Substitutions in a minibinder against a thioredoxin-like protein

An aromatic tryptophan, directly ahead of a Cys-Pro-Pro-Cys motif, distinguishes the site studied on this target, a thiol-disulfide isomerase or thioredoxin from Pseudomonadota. All structures were modeled, and the effects on binding are estimates that have not been tested experimentally.

Target sequence: MKKIKFSYFVIALPLLFASPSFAEHLERASSSCHLTTLDGQPTYDLQELKGKVVYMDFWASWCPPCIKSFPFLNQLEQDLKDEGLHVVGINLDEKVTDAQEFLAKNPVDFSIVADPSKQCAKVFELMAMPTSYLIDRNGNIRHVHQGFRSGESEELRALITQLLKE

Starting 84-residue binder: MSEEEKEFLKEKYKKEVEELIEAIEKLLEKLVDEKEKEIFKAEFREFAERASADEDLDLEDYENLYYQLKFLLERVEESIKENQ

Predicted starting complex, target first:
């Protein structure tokens, strides 16, 4: 009768590499996404937003549904910035002057930046406009919101409030 | 806005959405990269199915679809141009 001793060689070297999904969205974006001010000056890197909940809104001045969200975004910024929310509008106008003229007539309370190379839109896999990305404190995309209807603001606020509590 | 004005704008956007859908369908077949083509087809299908849903679509629905499809068309055109 052979007795086979099982060795304690079960080295689970657990390659726990688990999909790298959770902390990587903003890290991957920051290497290719170079945001500017509307007048083309350097601005913050997206990695600097870690620790905040980010509401990232892609917009253009020629996109009326994109603009319909602005009163809601102003209210979010006013109400929740001290709770750790950062609202950012990423402009995609071909002519930056079109965005500047729009904002001169329609000032906003949230951060406005530009994606002149369209690389941020590409990295975030922007399929359509309007689109917003709700990003948690760890830099993970938790919600992608396509379109904007005037009745959706309460649901979006509830999601943001939940993420702020995490 | 009056109900007549809303209905007029809704019909205008509906026609424009239908025209964009037709234009995008034609352009998708011109894409060379099969992986990119399937990605664009999946995005397009999402919006096209919304446009033909059994639900009554309102003015906001058609306006959103119009600008969503307009952006998709521009991306498909840009991809075709870059691969020329």
């Amino acid at each position: 009768m052979k007795k086979i001793k099982f060795s304690y060689f079960v080295i689970a070297l657990p390659l726990l590499f688990a999909s790298p999904s959770f902390a990587e969205h903003l890290e991957r974006a920051s290497s290719s996404c170079h945001l500017t001010t509307l007048d083309g000056q350097p601005t913050y890197d997206l990695q600097e937003l870690k620790g905040k909940v980010v509401y990232m809104d892609f917009w253009a001045s020629w996109c009326p549904p994109c603009i319909k969200s602005f009163p809601f975004l102003n209210q979010l910024e006013q109400d929740l910035k001290d709770e750790g929310l950062h609202v950012v509008g990423i402009n995609l106008d071909e002519k930056v002057t079109d965005a500047q003229e729009f904002l001169a007539k329609n000032p906003v309370d949230f951060s406005i930046v530009a994606d002149p190379s369209k690389q941020c839109a590409k990295v975030f896999e922007l399929m359509a406009m309007p689109t917003s990305y709700l990003i948690d404190r760890n830099g993970n995309i938790r919600h992608v919101h396509q379109g904007f209807r005037s009745g959706e603001s309460e649901e979006l606020r509830a999601l943001i409030t939940q993420l702020l509590k995490e | 806005m009056s109900e007549e004005e809303k209905e007029f704008l809704k019909e205008k956007y509906k026609k424009e959405v239908e025209e964009l859908i037709e234009a995008i369908e034609k352009l998708l077949e011109k894409l060379v990269d099969e992986k990119e083509k399937e990605i664009f087809k999946a995005e397009f299908r999402e919006f096209a199915e919304r446009a033909s849903a059994d639900e009554d679509l309102d003015l906001e629905d058609y306006e959103n679809l119009y600008y969503q499809l307009k952006f998709l068309l521009e991306r498909v055109e840009e991809s075709i141009k870059e691969n020329q």

The starting binder faced the target with helices 2 and 3 and the loop between them. Each mutant was made from, and compared with, the best design so far, called the template. All substitutions were in the binder.

(1) For predicted binding, glutamine 68 to leucine was beneficial. In helix 3, glutamine had packed against target Ala128 alone. Leucine also reached Met129, Pro130, Gln146 and Gly147, and its backbone formed a hydrogen bond with that of Met129. Binder Ile39 and Phe40 settled against target Met127. A branched hydrocarbon probably suited this largely nonpolar patch better than an amide, and the mutant became the template.

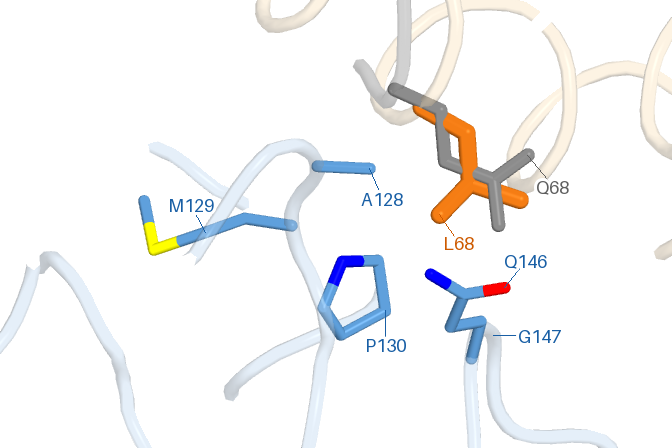
Glutamine 68 to leucine beside target Ala128, Met129, Pro130, Gln146 and Gly147, with the old side chain gray, the new one orange and target residues blue. Throughout, dashed lines are the polar contacts of just the one model drawn; the description keeps to bonds found in a majority of the models.

(2) When aspartate 61 to serine and leucine 72 to tyrosine were introduced together in helix 3, modeled binding was weakened. Serine replaced a salt bridge to target Arg149 with a hydrogen bond, and binder Asp58 and Glu60 also lost their bridges to that arginine. Tyrosine packed against target Met127, which leucine had only grazed. The lost charge pairing may have outweighed this gain, although the two substitutions were not separated. Neither was kept.

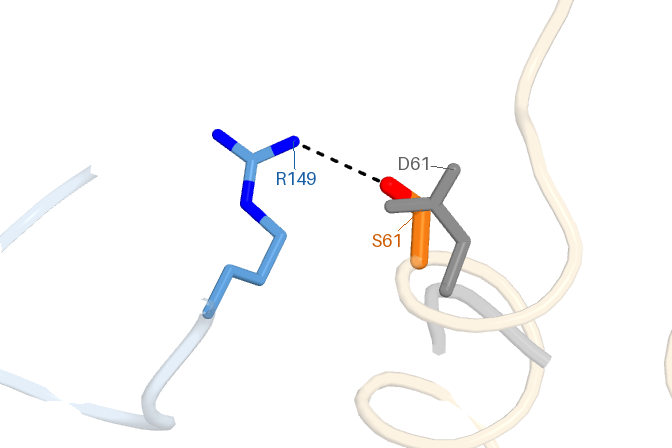
Aspartate 61 to serine beside target Arg149.

(3) The tyrosine 67 to threonine mutant was predicted to bind more weakly. The tyrosine, in helix 3, had lain across target Trp62, Cys63, Pro64 and Pro65. Threonine lost Pro64 and gained Met129, while helix 2 gave up contacts with target Met127 and Gln146. A small side chain probably could not replace the broad face that an aromatic ring offers to tryptophan and proline. Tyr67 was retained.

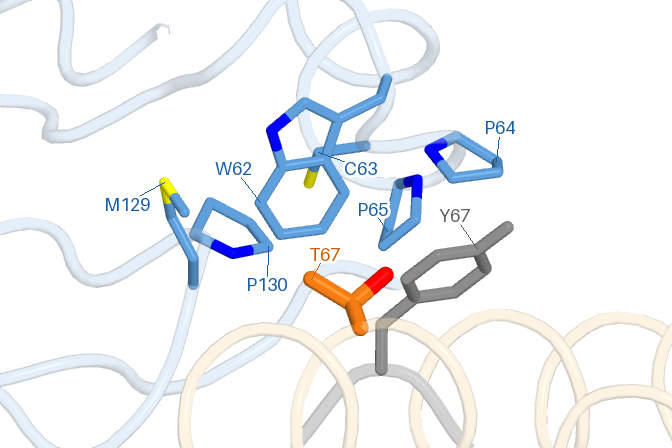
Tyrosine 67 to threonine beside target Trp62, Cys63, Pro64, Pro65, Met129 and Pro130.

(4) With aspartate 61 to isoleucine included, the binder was expected to underperform the template. Isoleucine packed against target Arg149 but could not reproduce the salt bridge, and binder Leu68 lost its packing on target Met129. Together with the serine-containing mutant, this suggested that position 61 needed a negative charge more than simple contact. The template was unchanged.

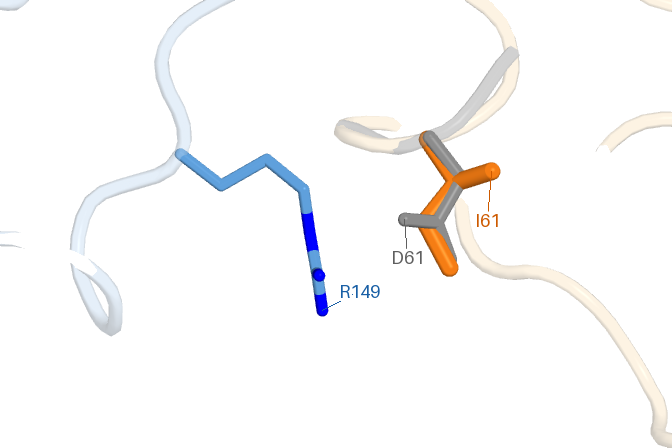
Aspartate 61 to isoleucine beside target Arg149.

(5) In the aspartate 58 to tryptophan mutant, the computed interaction was greatly weakened. The aspartate, in the loop before helix 3, had formed a salt bridge with target Arg149, whereas tryptophan found no stable contact. Binder Glu60 lost its bridge to Arg149 as well. The bulky ring apparently disrupted the acidic cluster without offering anything in return, and it was discarded.

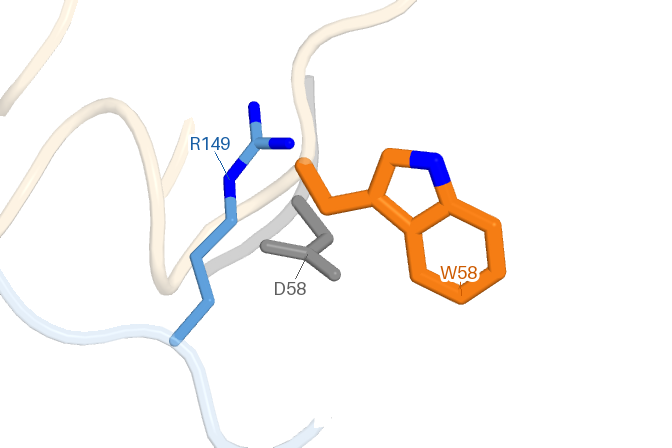
Aspartate 58 to tryptophan beside target Arg149.

(6) Phenylalanine 47 to tryptophan, in helix 2, was predicted to be detrimental. Phenylalanine had packed against target Ala128 and Gln146, and tryptophan kept only Gln146. Binder Arg50 lost its hydrogen bond to the Gln146 backbone, while binder Leu68 lost both its backbone bond to Met129 and its packing on Pro130. The larger ring may have disturbed the close fit of its neighbors. Phe47 stayed.

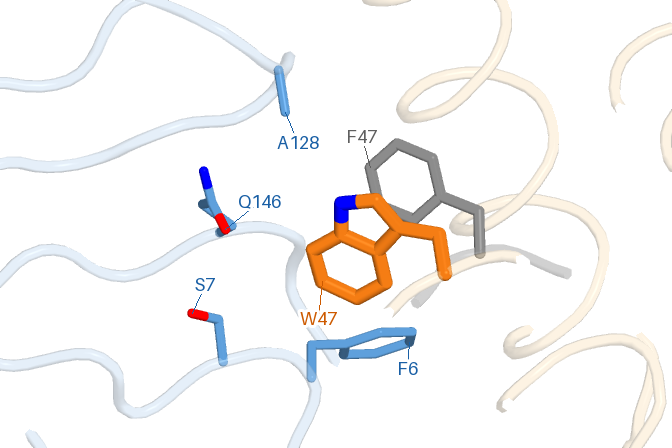
Phenylalanine 47 to tryptophan, shown with target Phe6, Ser7, Ala128 and Gln146.

(7) When phenylalanine 71 to glutamate was introduced, predicted binding fell sharply. From helix 3, the ring had covered target Leu126, Met127, Ala128 and Met129. The mutant could not be placed reliably on the target, so its contacts were unknown. Burying a carboxylate against this nonpolar stretch would probably be costly. The substitution was dropped.

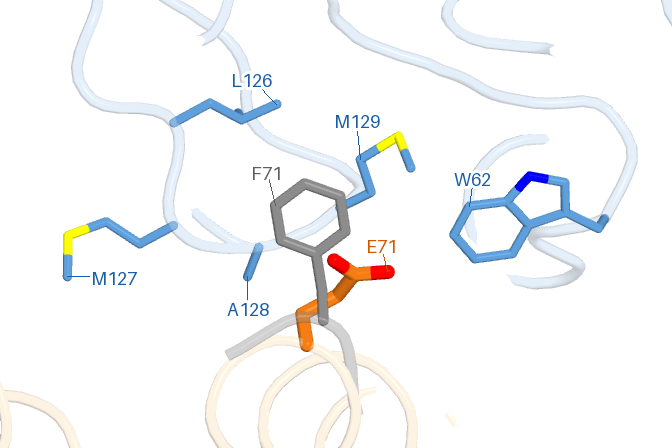
Phenylalanine 71 to glutamate beside target Trp62, Leu126, Met127, Ala128 and Met129.

(8) All told, the isoleucine 39 to arginine mutant bound more strongly in the model. The isoleucine, in helix 2, had packed against target Met127 only. Arginine kept that contact and extended to target Glu125, packing against it and forming a salt bridge. Its long aliphatic stem and charged tip seemed well matched to a spot where a nonpolar residue adjoined an acid. This mutant became the template.

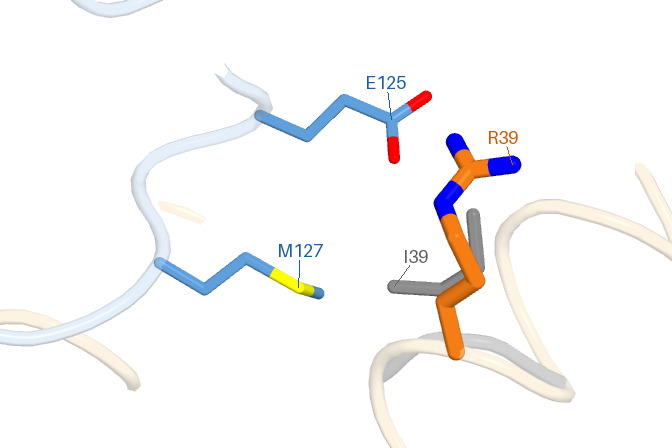
Isoleucine 39 to arginine beside target Glu125 and Met127.

(9) Carrying phenylalanine 47 to histidine, the binder was expected to fall far behind the template. Histidine made only marginal contact with target Ala128 and Gln146, against which phenylalanine had packed. As with tryptophan, binder Arg50 lost its bond to the Gln146 backbone and binder Leu68 lost target Pro130. Since both a larger ring and a smaller, more polar one fared worse, the position appeared sensitive to shape. Phe47 was again retained.

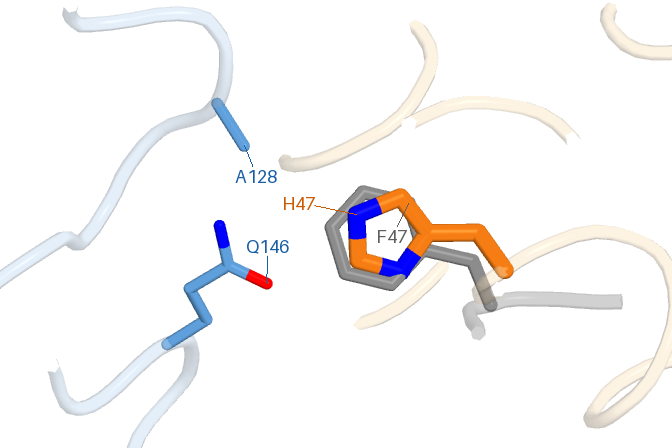
Phenylalanine 47 to histidine beside target Ala128 and Gln146.

(10) In the asparagine 64 to glutamate mutant, the modeled interaction was much weaker. Like asparagine, this helix 3 glutamate packed against target Gly147 and hydrogen-bonded to the Phe148 backbone, and it added a salt bridge to Arg149. However, binder Asp58 lost its own bridge to Arg149, Glu60 lost its packing there, and the positively charged Arg50 came close to that arginine. The extra acid may have upset an existing charge network instead of extending it. It was not adopted.

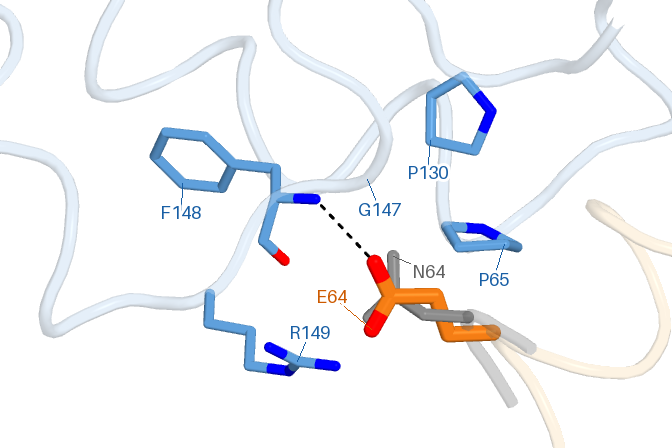
Asparagine 64 to glutamate beside target Pro65, Pro130, Gly147, Phe148 and Arg149.

(11) For predicted binding, tyrosine 67 to lysine was strongly detrimental. No dependable binding arrangement emerged, so nothing could be said of what replaced the tyrosine's contacts with target Trp62, Cys63, Pro64 and Pro65. Lysine, like threonine, lacked a flat ring, and it would also have brought a charge to a nonpolar surface, which may explain the larger loss. The template stood.

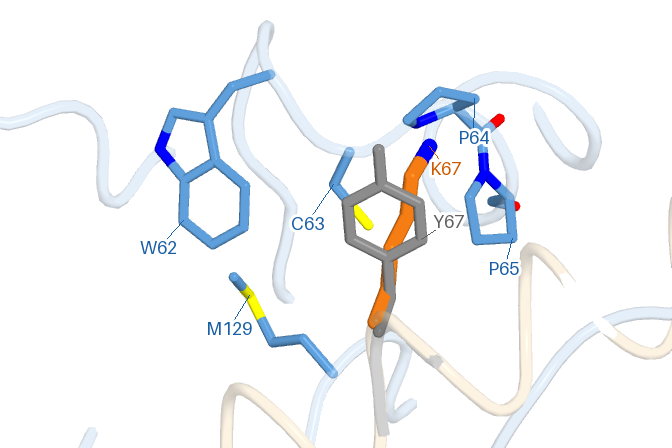
Tyrosine 67 to lysine, laid onto the template's pose, beside target Trp62, Cys63, Pro64, Pro65 and Met129.

(12) When arginine 39 to phenylalanine was introduced, computed binding was greatly reduced. The salt bridge and packing with target Glu125 disappeared, and the ring only brushed Met127. Binder Leu68 also lost target Pro130. Arginine had now outperformed both nonpolar residues examined here, consistent with a benefit from its charge and reach, and it was kept.

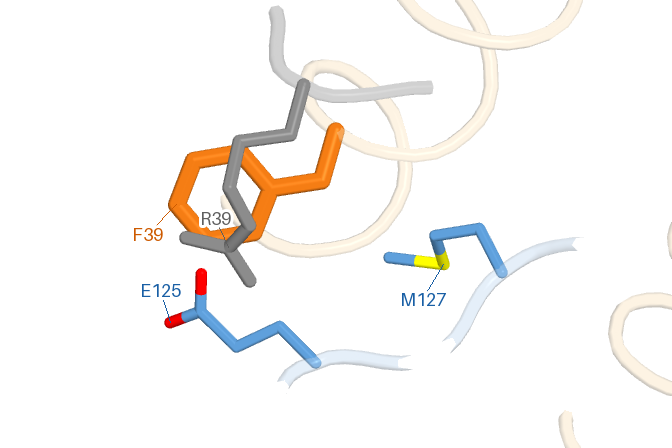
Arginine 39 to phenylalanine beside target Glu125 and Met127.

(13) The mutant combining glutamate 63 to arginine and asparagine 64 to leucine, both in helix 3, was predicted to bind far more weakly. Arginine largely lost the glutamate's packing on target Pro65. Leucine touched Pro65, Pro130 and Gly147 but gave up the hydrogen bond to the Phe148 backbone. Binder Tyr67 also lost target Trp62, and binder Leu68 lost Ala128. The missing bond or a new positive charge near target Lys68 could have contributed, but neither substitution was tested alone. Both were discarded.

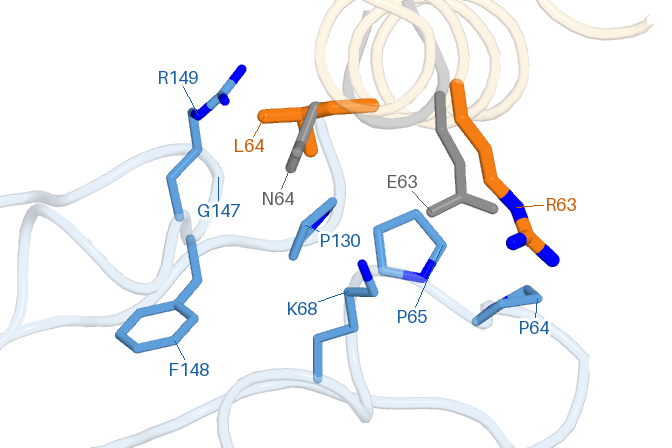
Asparagine 64 to leucine and glutamate 63 to arginine beside target Pro64, Pro65, Lys68, Pro130, Gly147, Phe148 and Arg149.

(14) With glutamate 60 to tyrosine and phenylalanine 71 to tyrosine included, the binder was expected to outbind the template. Early in helix 3, Tyr60 packed against target Lys68 and Arg149, giving up the glutamate's salt bridges to both and its hydrogen bond to the Ser150 backbone. Tyr71 covered target Leu126 through Met129, as phenylalanine had. Aromatic rings can pair favorably with basic side chains, but the contacts did not clearly explain the gain, and neither substitution could be credited alone. Both entered the template.

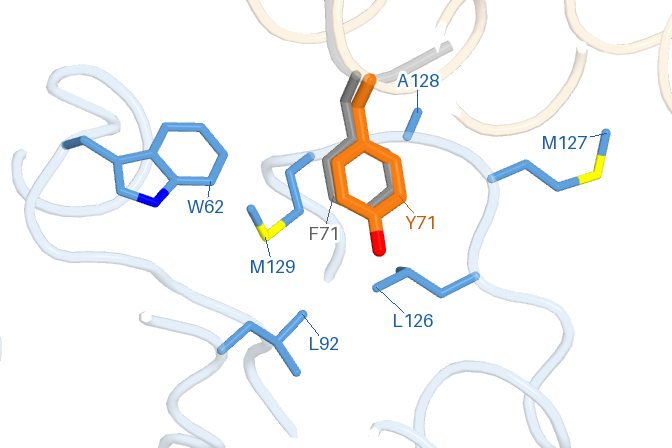
Phenylalanine 71 to tyrosine beside target Trp62, Leu92, Leu126, Met127, Ala128 and Met129.

(15) In the lysine 41 to glutamine mutant, the predicted interaction was essentially preserved. Neither side chain at this helix 2 position made sustained contact with the target, which probably explained why removing the charge mattered so little. The template was left as it was.

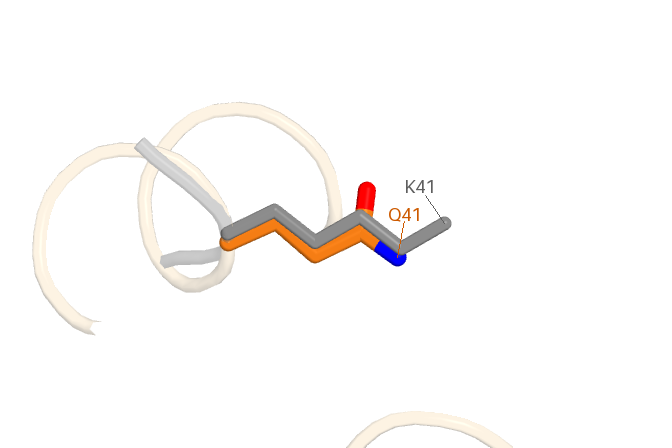
Lysine 41 to glutamine, with no target residue near enough to be drawn.

The best design overall was mutant 14, which carried Arg39, Tyr60, Leu68 and Tyr71. Its interface was modeled with confidence, and it was predicted to bind far better than the starting design.

Final sequence: MSEEEKEFLKEKYKKEVEELIEAIEKLLEKLVDEKEKERFKAEFREFAERASADEDLDLYDYENLYYLLKYLLERVEESIKENQ

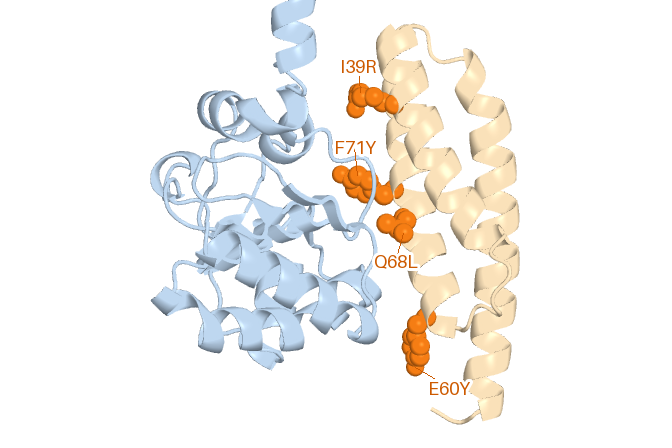
The final complex, with the target pale blue, the binder pale orange and the side chains that differ from the start as orange spheres.

Overall, the predictions favored a closely fitted nonpolar center flanked by complementary charges. In the binder, this meant tyrosine at 67 over target Trp62 through Pro65, leucine at 68 against target Ala128 through Pro130, and phenylalanine or tyrosine at 71 over target Leu126 through Met129. Phenylalanine at 47 and a neutral asparagine at 64 met the target's Gln146 to Phe148 segment. At the edges, the models favored arginine at 39 opposite target Glu125, and aspartates at 58 and 61 opposite target Arg149. Tyrosine at 60 was supported only in combination with Tyr71. The predictions argued against charges at 67 or 71, a small side chain at 67, a larger or more polar ring at 47, an extra acid at 64, and trading the salt bridges at 39, 58 or 61 for hydrophobic bulk.